# A nanobody against the strand face of YbeY

A phenylalanine on a strand of endoribonuclease YbeY, from the Patescibacteria group, sits at the heart of this binding site, among leucines, other aromatic rings and acidic side chains. Every structure and outcome here reflects a computed view of the interface, and none is a laboratory measurement.

Target: MNSLWEKLKNRVLGRKYDLSLFFLPEKEMRRLNSTYRKKDYPANVLSFPLSKTAGEILINSFYKRKVKASTYLFIHSLLHLKGLGHGKRMSETETRMLRAIYPERYEAIMKEFFVSE

Starting nanobody: QVQLVESGGGLVQPGGSLRLSCAASGRGFNIRAINWVRQPPGKGLEWVSGIFAFTKATVYADSVEGRFTIIRDNDKKMVYLQMTSLKTEDTAVYYCAKDSESSANSVLPLDSEGQGTQVTVSS

Co-folded model of the target and the binder:
Amino acid sequence: MNSLWEKLKNRVLGRKYDLSLFFLPEKEMRRLNSTYRKKDYPANVLSFPLSKTAGEILINSFYKRKVKASTYLFIHSLLHLKGLGHGKRMSETETRMLRAIYPERYEAIMKEFFVSE
Amino acid sequence: QVQLVESGGGLVQPGGSLRLSCAASGRGFNIRAINWVRQPPGKGLEWVSGIFAFTKATVYADSVEGRFTIIRDNDKKMVYLQMTSLKTEDTAVYYCAKDSESSANSVLPLDSEGQGTQVTVSS
């Protein structure tokens, strides 16, 4: 995990949180999305809380070299593991965190995912 | 703290098969993704495969996909690497390692106390 993502994880979940993360092929993301969410399309990201201090993040490898997009997906997943549901609170938190990293690009990054959700 | 010990290496001919074992002790195995990494002679570390604790989703390096299978048994606290169709290029010391910080397939963490297990593929 790169230095930025480690800082984000520690800030949201704490240093002692056991986080596992892999980039997976689109076919596998589709299979897992079907198995666990009953949806027949490849997910952009899936996250699974295992305990209060452990979780798994799976990111579609389509985003592996798309640093800004994958950073947004990572932030989104961290907040899910923290216990936030979809809604205004999550959106505002994501925006604040992404703006701190990409002050000029954060709106454009987020608009890409409003369409794909 | 989970501690990992590798075993099962050996000398095999090209085209042969071998199963490596990774035995876990201590706490936390059931919540950690486990990776296999290898170090070929005179080279740096190369990530081979990983497996999640819950979903048990698996990931493979391109060089081993279709030939190697990572398997996880949470009850026995074991991870295995089933290797088939072995090539001379697979010769390396193999390590299992936890990924508490996650590799994102771009970082190879070495958080293992094991000494590795030698696999030698030679005619």
């Amino acid at each position: 995990m790169n230095s930025l993502w480690e800082k984000l994880k520690n800030r949201v979940l704490g240093r002692k949180y056991d986080l596992s993360l892999f980039f997976l092929p689109e076919k596998e993301m589709r299979r897992l999305n079907s198995t666990y969410r009953k949806k027949d399309y490849p997910a952009n990201v899936l996250s699974f809380p295992l305990s209060k201090t452990a979780g798994e993040i799976l990111i579609n490898s389509f985003y592996k070299r798309k640093v800004k997009a994958s950073t947004y997906l990572f932030i989104h997943s961290l907040l899910h593991l923290k216990g936030l549901g979809h809604g205004k609170r999550m959106s505002e938190t994501e925006t604040r965190m992404l703006r701190a990293i990409y002050p000029e690009r954060y709106e454009a990054i987020m608009k890409e995912f409003f369409v794909s959700e | 703290q989970v501690q990992l010990v590798e075993s099962g290496g050996g000398l095999v001919q090209p085209g042969g098969s071998l199963r490596l074992s990774c035995a876990a002790s201590g706490r936390g195995f059931n919540i950690r993704a486990i990776n296999w990494v290898r170090q070929p002679p005179g080279k740096g570390l190369e990530w081979v495969s990983g497996i999640f604790a819950f979903t048990k989703a698996t990931v493979y390096a391109d060089s081993v996909e279709g030939r190697f299978t990572i398997i996880r048994d949470n009850d026995k606290k074991m991870v295995y690497l089933q290797m088939t169709s072995l090539k001379t290029e697979d010769t390396a010391v193999y390590y299992c390692a936890k990924d508490s910080e996650s590799s994102a397939n771009s970082v190879l963490p070495l958080d293992s106390e094991g000494q590795g297990t030698q696999v030698t593929v030679s005619s």

Numbering runs sequentially along each chain, without an antibody scheme. At the start, binder Ala33, Asn35, Phe52 and Val59 surround target Phe22, and binder Arg32 forms a salt bridge with target Asp18. In CDR2, binder residues 53 to 55 make backbone hydrogen bonds to target Glu56, while binder Phe54 rests against target Tyr36, Phe48 and Leu50.

## The loops around target Asp18 and Glu56

The binder is changed by R32H in CDR1 and S102M in CDR3, and the predicted result is impaired binding. Binder Arg32 pairs with target Asp18, whereas binder Ser102 has no regular partner. The candidate cannot be placed reliably. Losing the salt bridge is a plausible cause, but the mutations are not tested separately.

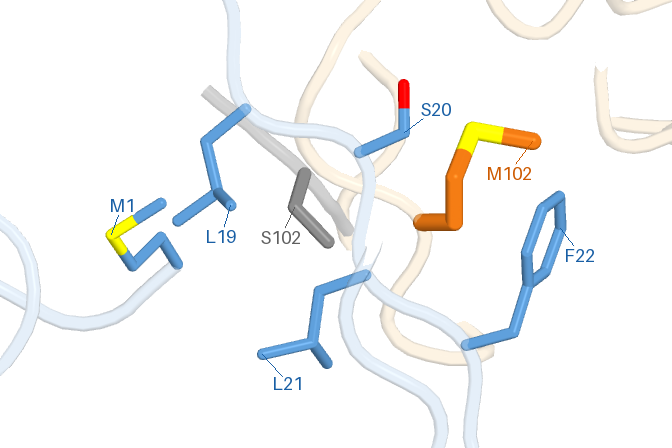
S102M near target Met1 and Leu19 to Phe22, with the old side chain gray, the new one orange and target residues blue. These views use one predicted model apiece and draw its polar contacts as dashes; the text counts only contacts that most of the models share.

The affinity of the I31Y and R32A candidate is predicted to sink below the running best, still the starting design. Binder Ile31 originally lies against target Asp18 and Ala54, beside the salt bridge. No dependable complex emerges; the missing positive charge, the bulkier ring or both could be responsible.

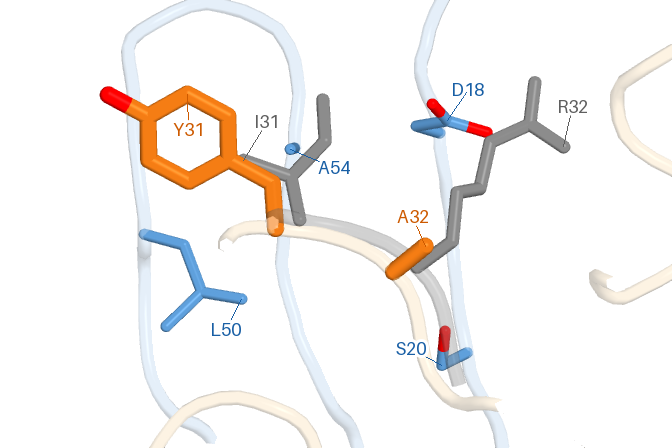
I31Y and R32A beside target Asp18, Ser20, Leu50 and Ala54.

If the binder takes on A53H and N105E, its engagement is expected to be impaired. Binder Ala53 bonds through its backbone to target Glu56, and binder Asn105 only grazes target Phe23 and Lys64. The new binding geometry is uncertain, so the contacts cannot show which mutation matters.

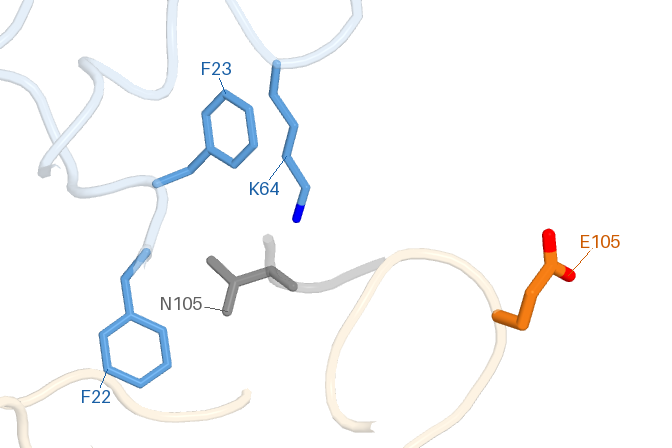
N105E laid onto the earlier pose, near target Phe22, Phe23 and Lys64.

With S102D alone, predicted binding weakens. The binder's serine has no consistent contact to lose, yet the aspartate candidate finds no convincing placement. A negative charge may be poorly tolerated at this point in CDR3.

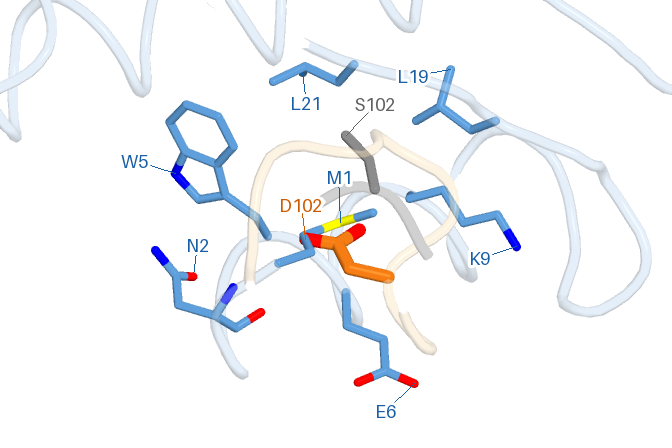
S102D laid onto the earlier pose, near target Met1, Trp5, Glu6, Lys9 and Leu19.

The S103R candidate's modelled affinity stays about level with the running best. Neither serine nor arginine holds a lasting contact, which suggests that this CDR3 side chain contributes little. The mutation is not kept.

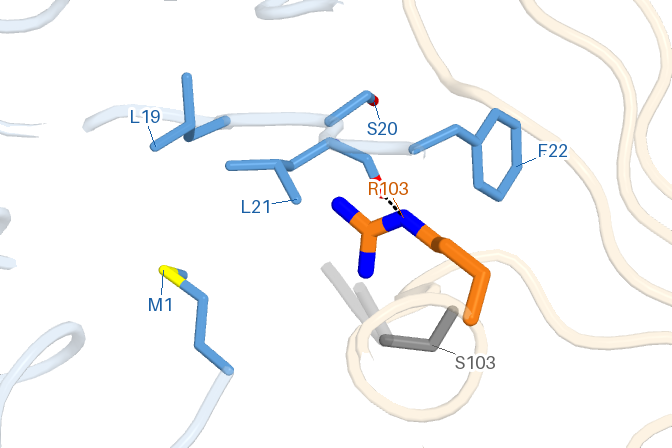
S103R with target Met1 and Leu19 to Phe22.

If the binder takes on F54H, its engagement is predicted to suffer. Binder Phe54 fills the patch formed by target Tyr36, Phe48 and Leu50, and the histidine candidate gives no trustworthy pose. A smaller, more polar ring probably suits these hydrophobic neighbours less well.

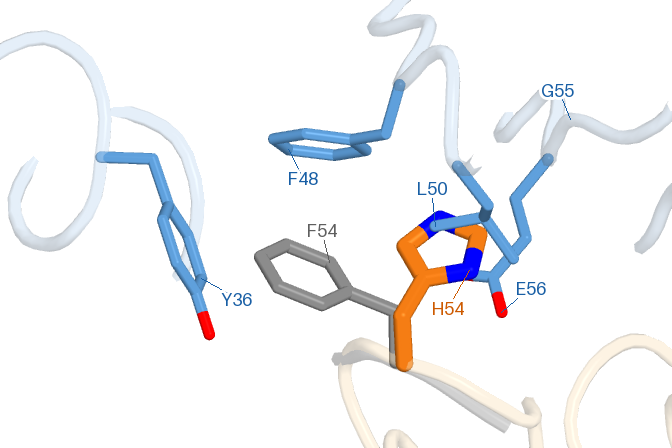
F54H laid onto the earlier pose, among target Tyr36, Phe48, Leu50 and Glu56.

## The target's amino terminus and central strands

The binder is changed by L108D, and computed binding is enhanced. Binder Leu108 has no stable partner, and the aspartate only brushes target Met1, too little to explain the gain. L108D enters the running best.

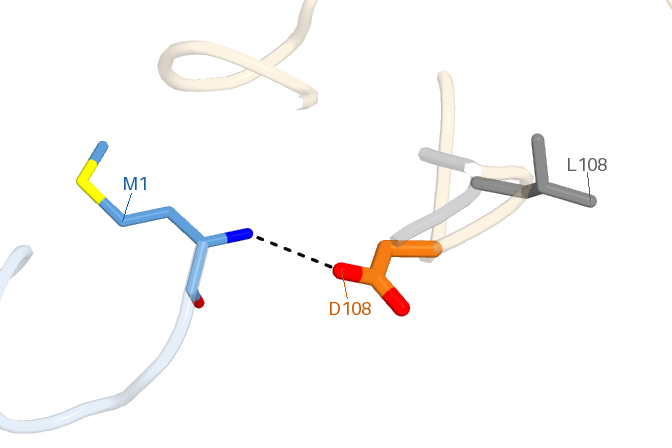
L108D with target Met1.

The F52M candidate's predicted affinity rises above the running best. Methionine meets the same target residues as phenylalanine: Ser20, Leu21, Phe22, Glu56 and Leu58. Elsewhere, binder Ala57 gains contact with target Leu58, and binder Ser102 forms a backbone-to-backbone hydrogen bond with target Met1, although binder Asn35 leaves target Phe22. The flexible side chain may let the surrounding loops settle better while covering the same surface. F52M is carried forward.

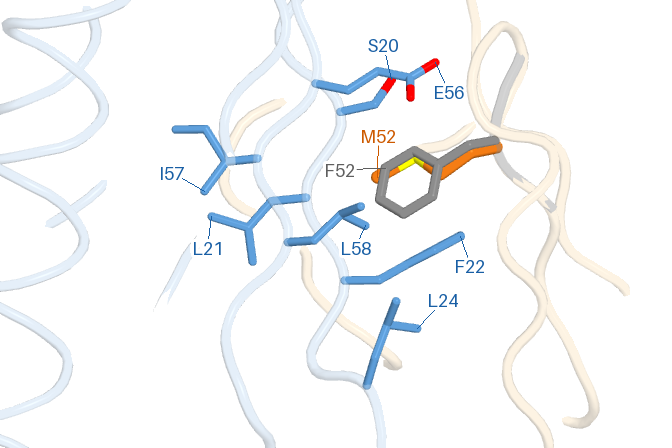
F52M against target Ser20, Leu21, Phe22, Glu56 and Leu58.

If the binder takes on E101Y and P109G, its engagement is expected to be enhanced. Binder Glu101 forms a salt bridge with target Lys9 but also sits near the like charge of target Glu6. Tyrosine lies against both helix residues and target Leu19, and binder Asn35 returns to target Phe22. Exchanging mixed electrostatics for broader packing could explain the gain. Binder position 109 has no regular contact either way, but glycine may relax the loop, so the credit cannot be assigned. Both mutations join the running best.

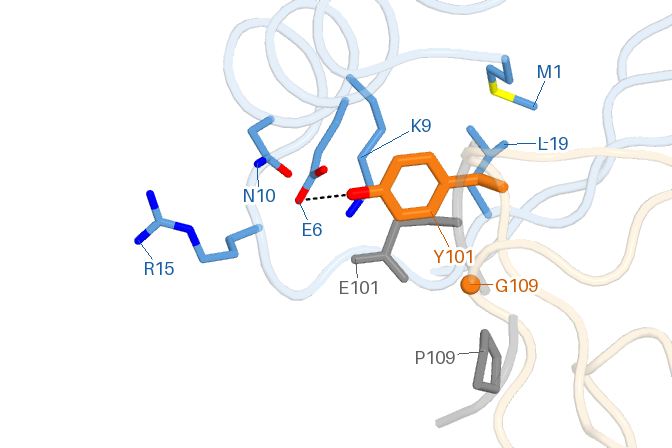
E101Y and P109G with target Met1, Glu6, Lys9 and Leu19.

## Around target Phe22 and Leu58, and the base of CDR3

The binder is changed by G50L and M52L, and a large impairment is predicted. Binder Leu50 presses on target Phe22, which glycine only skims. Binder Leu52 keeps target Phe22 and Leu58 but gives up Ser20, Leu21 and Glu56. Although binder Tyr101 gains target Met1, binder Ala33 loses its backbone hydrogen bond to target Ser20, and binder Ile31 and Asn35 leave target Ala54 and Phe22, respectively. Added bulk or branching may pry the surfaces apart.

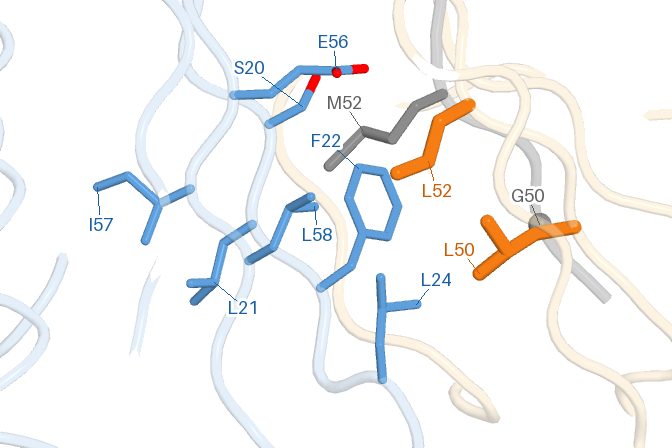
G50L and M52L near target Ser20, Leu21, Phe22, Glu56 and Leu58.

The computed affinity of the F54H and A57F candidate falls far below the running best. Binder His54 retains target Leu50 and the backbone bond to Glu56 but loses Tyr36 and Phe48. Binder Phe57 reaches those rings and target Leu32, keeping Leu58 and leaving Leu24. Binder Thr55 also parts from target Tyr36, and binder Asn35 from target Phe22. The new ring apparently cannot make up for these losses, and may add crowding of its own.

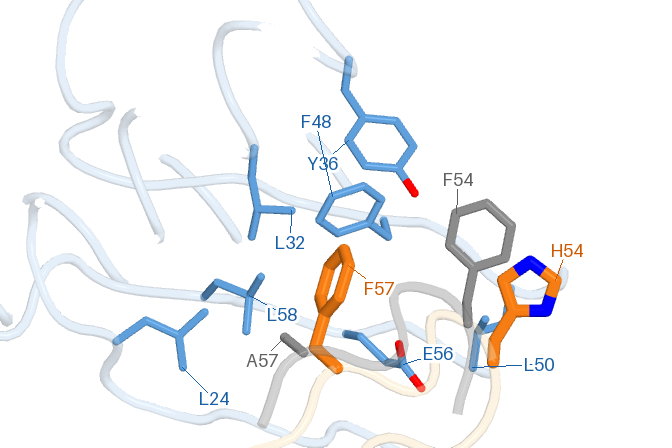
F54H and A57F among target Leu24, Leu32, Tyr36, Phe48, Leu50 and Leu58.

If the binder takes on D111T, its modelled engagement is essentially preserved. Neither residue at this spot near the base of CDR3 holds on to the target. A hydrogen bond appears between binder Asp99 and target Ser20 without evident benefit, and the running best stands.

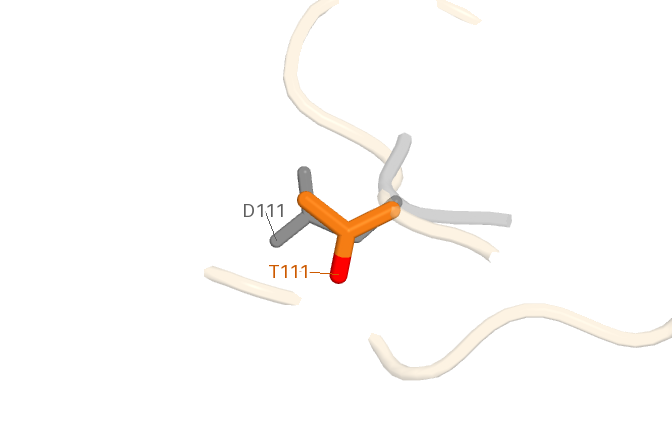
D111T, with no target residue close enough to be drawn.

With A57W, predicted binding deteriorates sharply. Binder Ala57 fits against target Leu24 and Leu58, while the tryptophan candidate has no well-defined position on the target. Together with the Phe57 candidate, this suggests little room for a large ring.

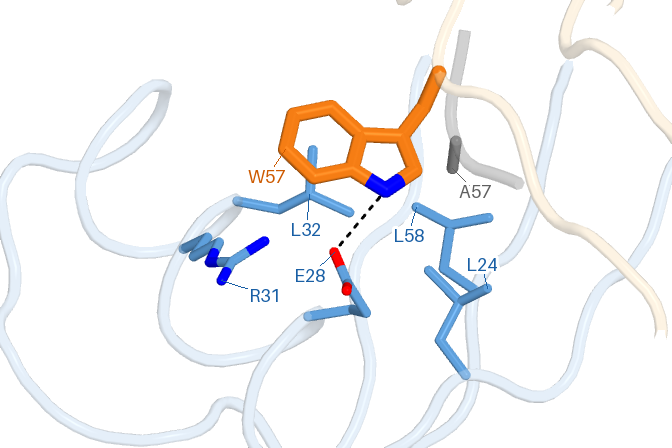
A57W near target Leu24, Glu28, Arg31, Leu32 and Leu58.

The affinity of the A53R and V59M candidate is expected to drop far below the running best. Binder Arg53 keeps the backbone bond to target Glu56, but binder Met59 trades target Phe22 for Leu24 and Pro25. Binder Asn35, Thr55 and Ala57 lose, respectively, contact with target Phe22, a hydrogen bond to Glu56 and contact with Leu58. A new touch between binder Ser102 and target Asn2 does not appear to compensate. Either longer side chain could be displacing CDR2.

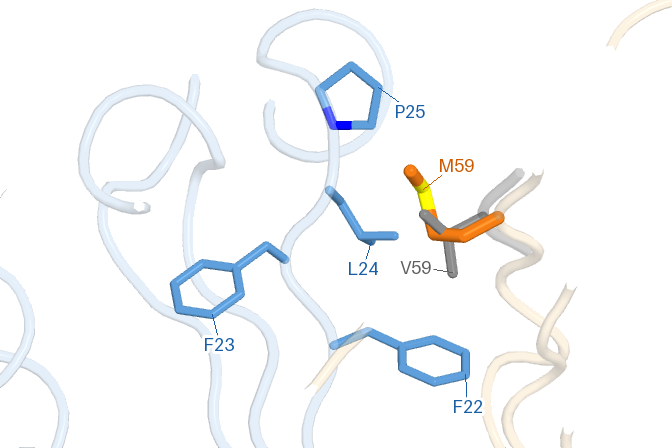
V59M beside target Phe22, Phe23, Leu24 and Pro25.

If the binder takes on R32T and F54T, its engagement is predicted to be severely impaired. Binder Thr32 cannot form the salt bridge to target Asp18, and binder Ile31 loses that aspartate too. Binder Thr54 keeps target Leu50 and its backbone bond to Glu56 but no longer reaches Tyr36 or Phe48, while binder Thr55 loses its hydrogen bonds to target Glu56. Both a charged and a hydrophobic anchor seem to be weakened.

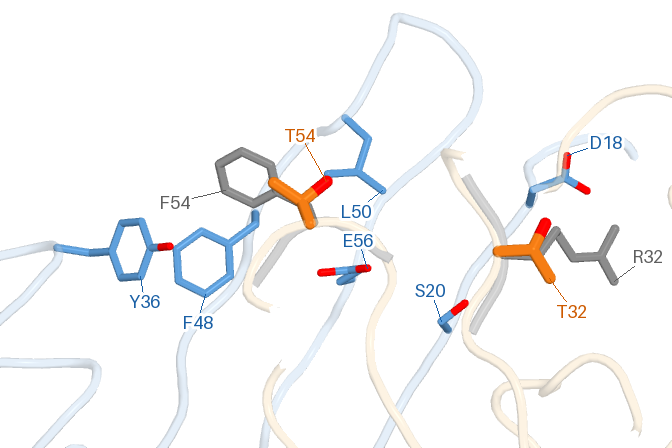
R32T and F54T with target Asp18, Ser20, Tyr36, Phe48, Leu50 and Glu56.

The binder is changed by V59L, and computed binding becomes much weaker. Like methionine, leucine leaves target Phe22 for Leu24 and Pro25. Again binder Asn35 loses target Phe22, binder Ala57 loses target Leu58, and binder Ser102 picks up target Asn2. This single mutation reproduces much of the Met59 pattern, suggesting that even one extra carbon disturbs the fit.

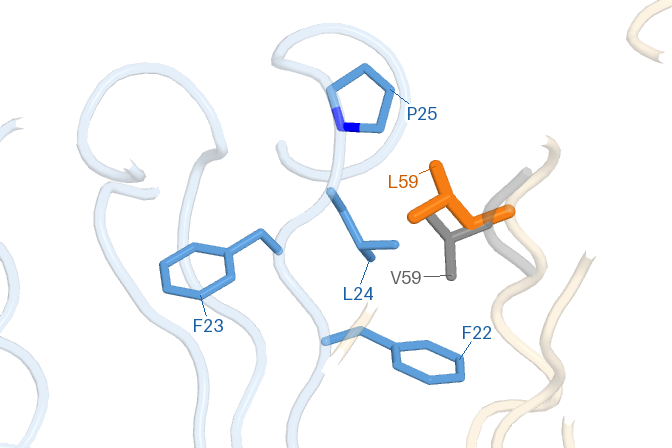
V59L beside target Phe22, Phe23, Leu24 and Pro25.

## The whole interface

The best design carries F52M, E101Y, L108D and P109G. It is predicted to bind far better than the start, with a confidently modelled interface.

Final nanobody: QVQLVESGGGLVQPGGSLRLSCAASGRGFNIRAINWVRQPPGKGLEWVSGIMAFTKATVYADSVEGRFTIIRDNDKKMVYLQMTSLKTEDTAVYYCAKDSYSSANSVDGLDSEGQGTQVTVSS

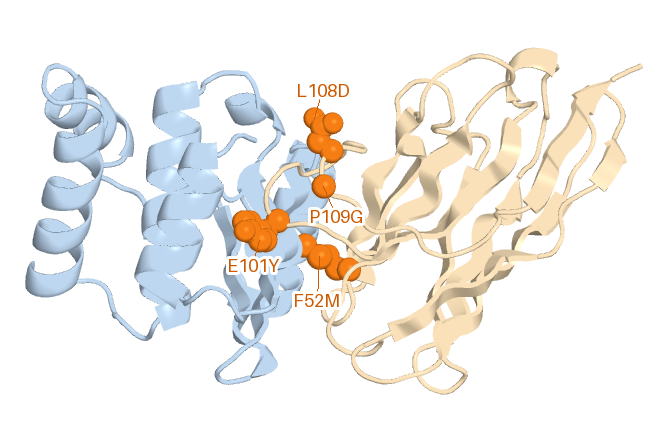
The final complex, with the target pale blue, the binder pale orange and side chains that differ from the start as orange spheres.

The predictions favor a close hydrophobic fit around target Phe22 and Leu58: a flexible methionine at binder position 52, supported by compact Ala33, Ala57 and Val59. They also favor binder Arg32 opposite target Asp18, binder Phe54 against target Tyr36 and Phe48, and a CDR2 backbone placed to hydrogen-bond with target Glu56. In CDR3, they prefer Tyr101, tested only together with Gly109, lying against target Glu6, Lys9 and Leu19. Binder Asp108 is preferred for reasons the contacts leave open.

The same predictions argue against smaller polar residues at binder position 54, large rings at 57, longer side chains at 59 and aspartate at 102. Replacing Arg32, enlarging Ala53 and placing leucines at 50 and 52 also look unfavorable, though that evidence comes only from paired mutations.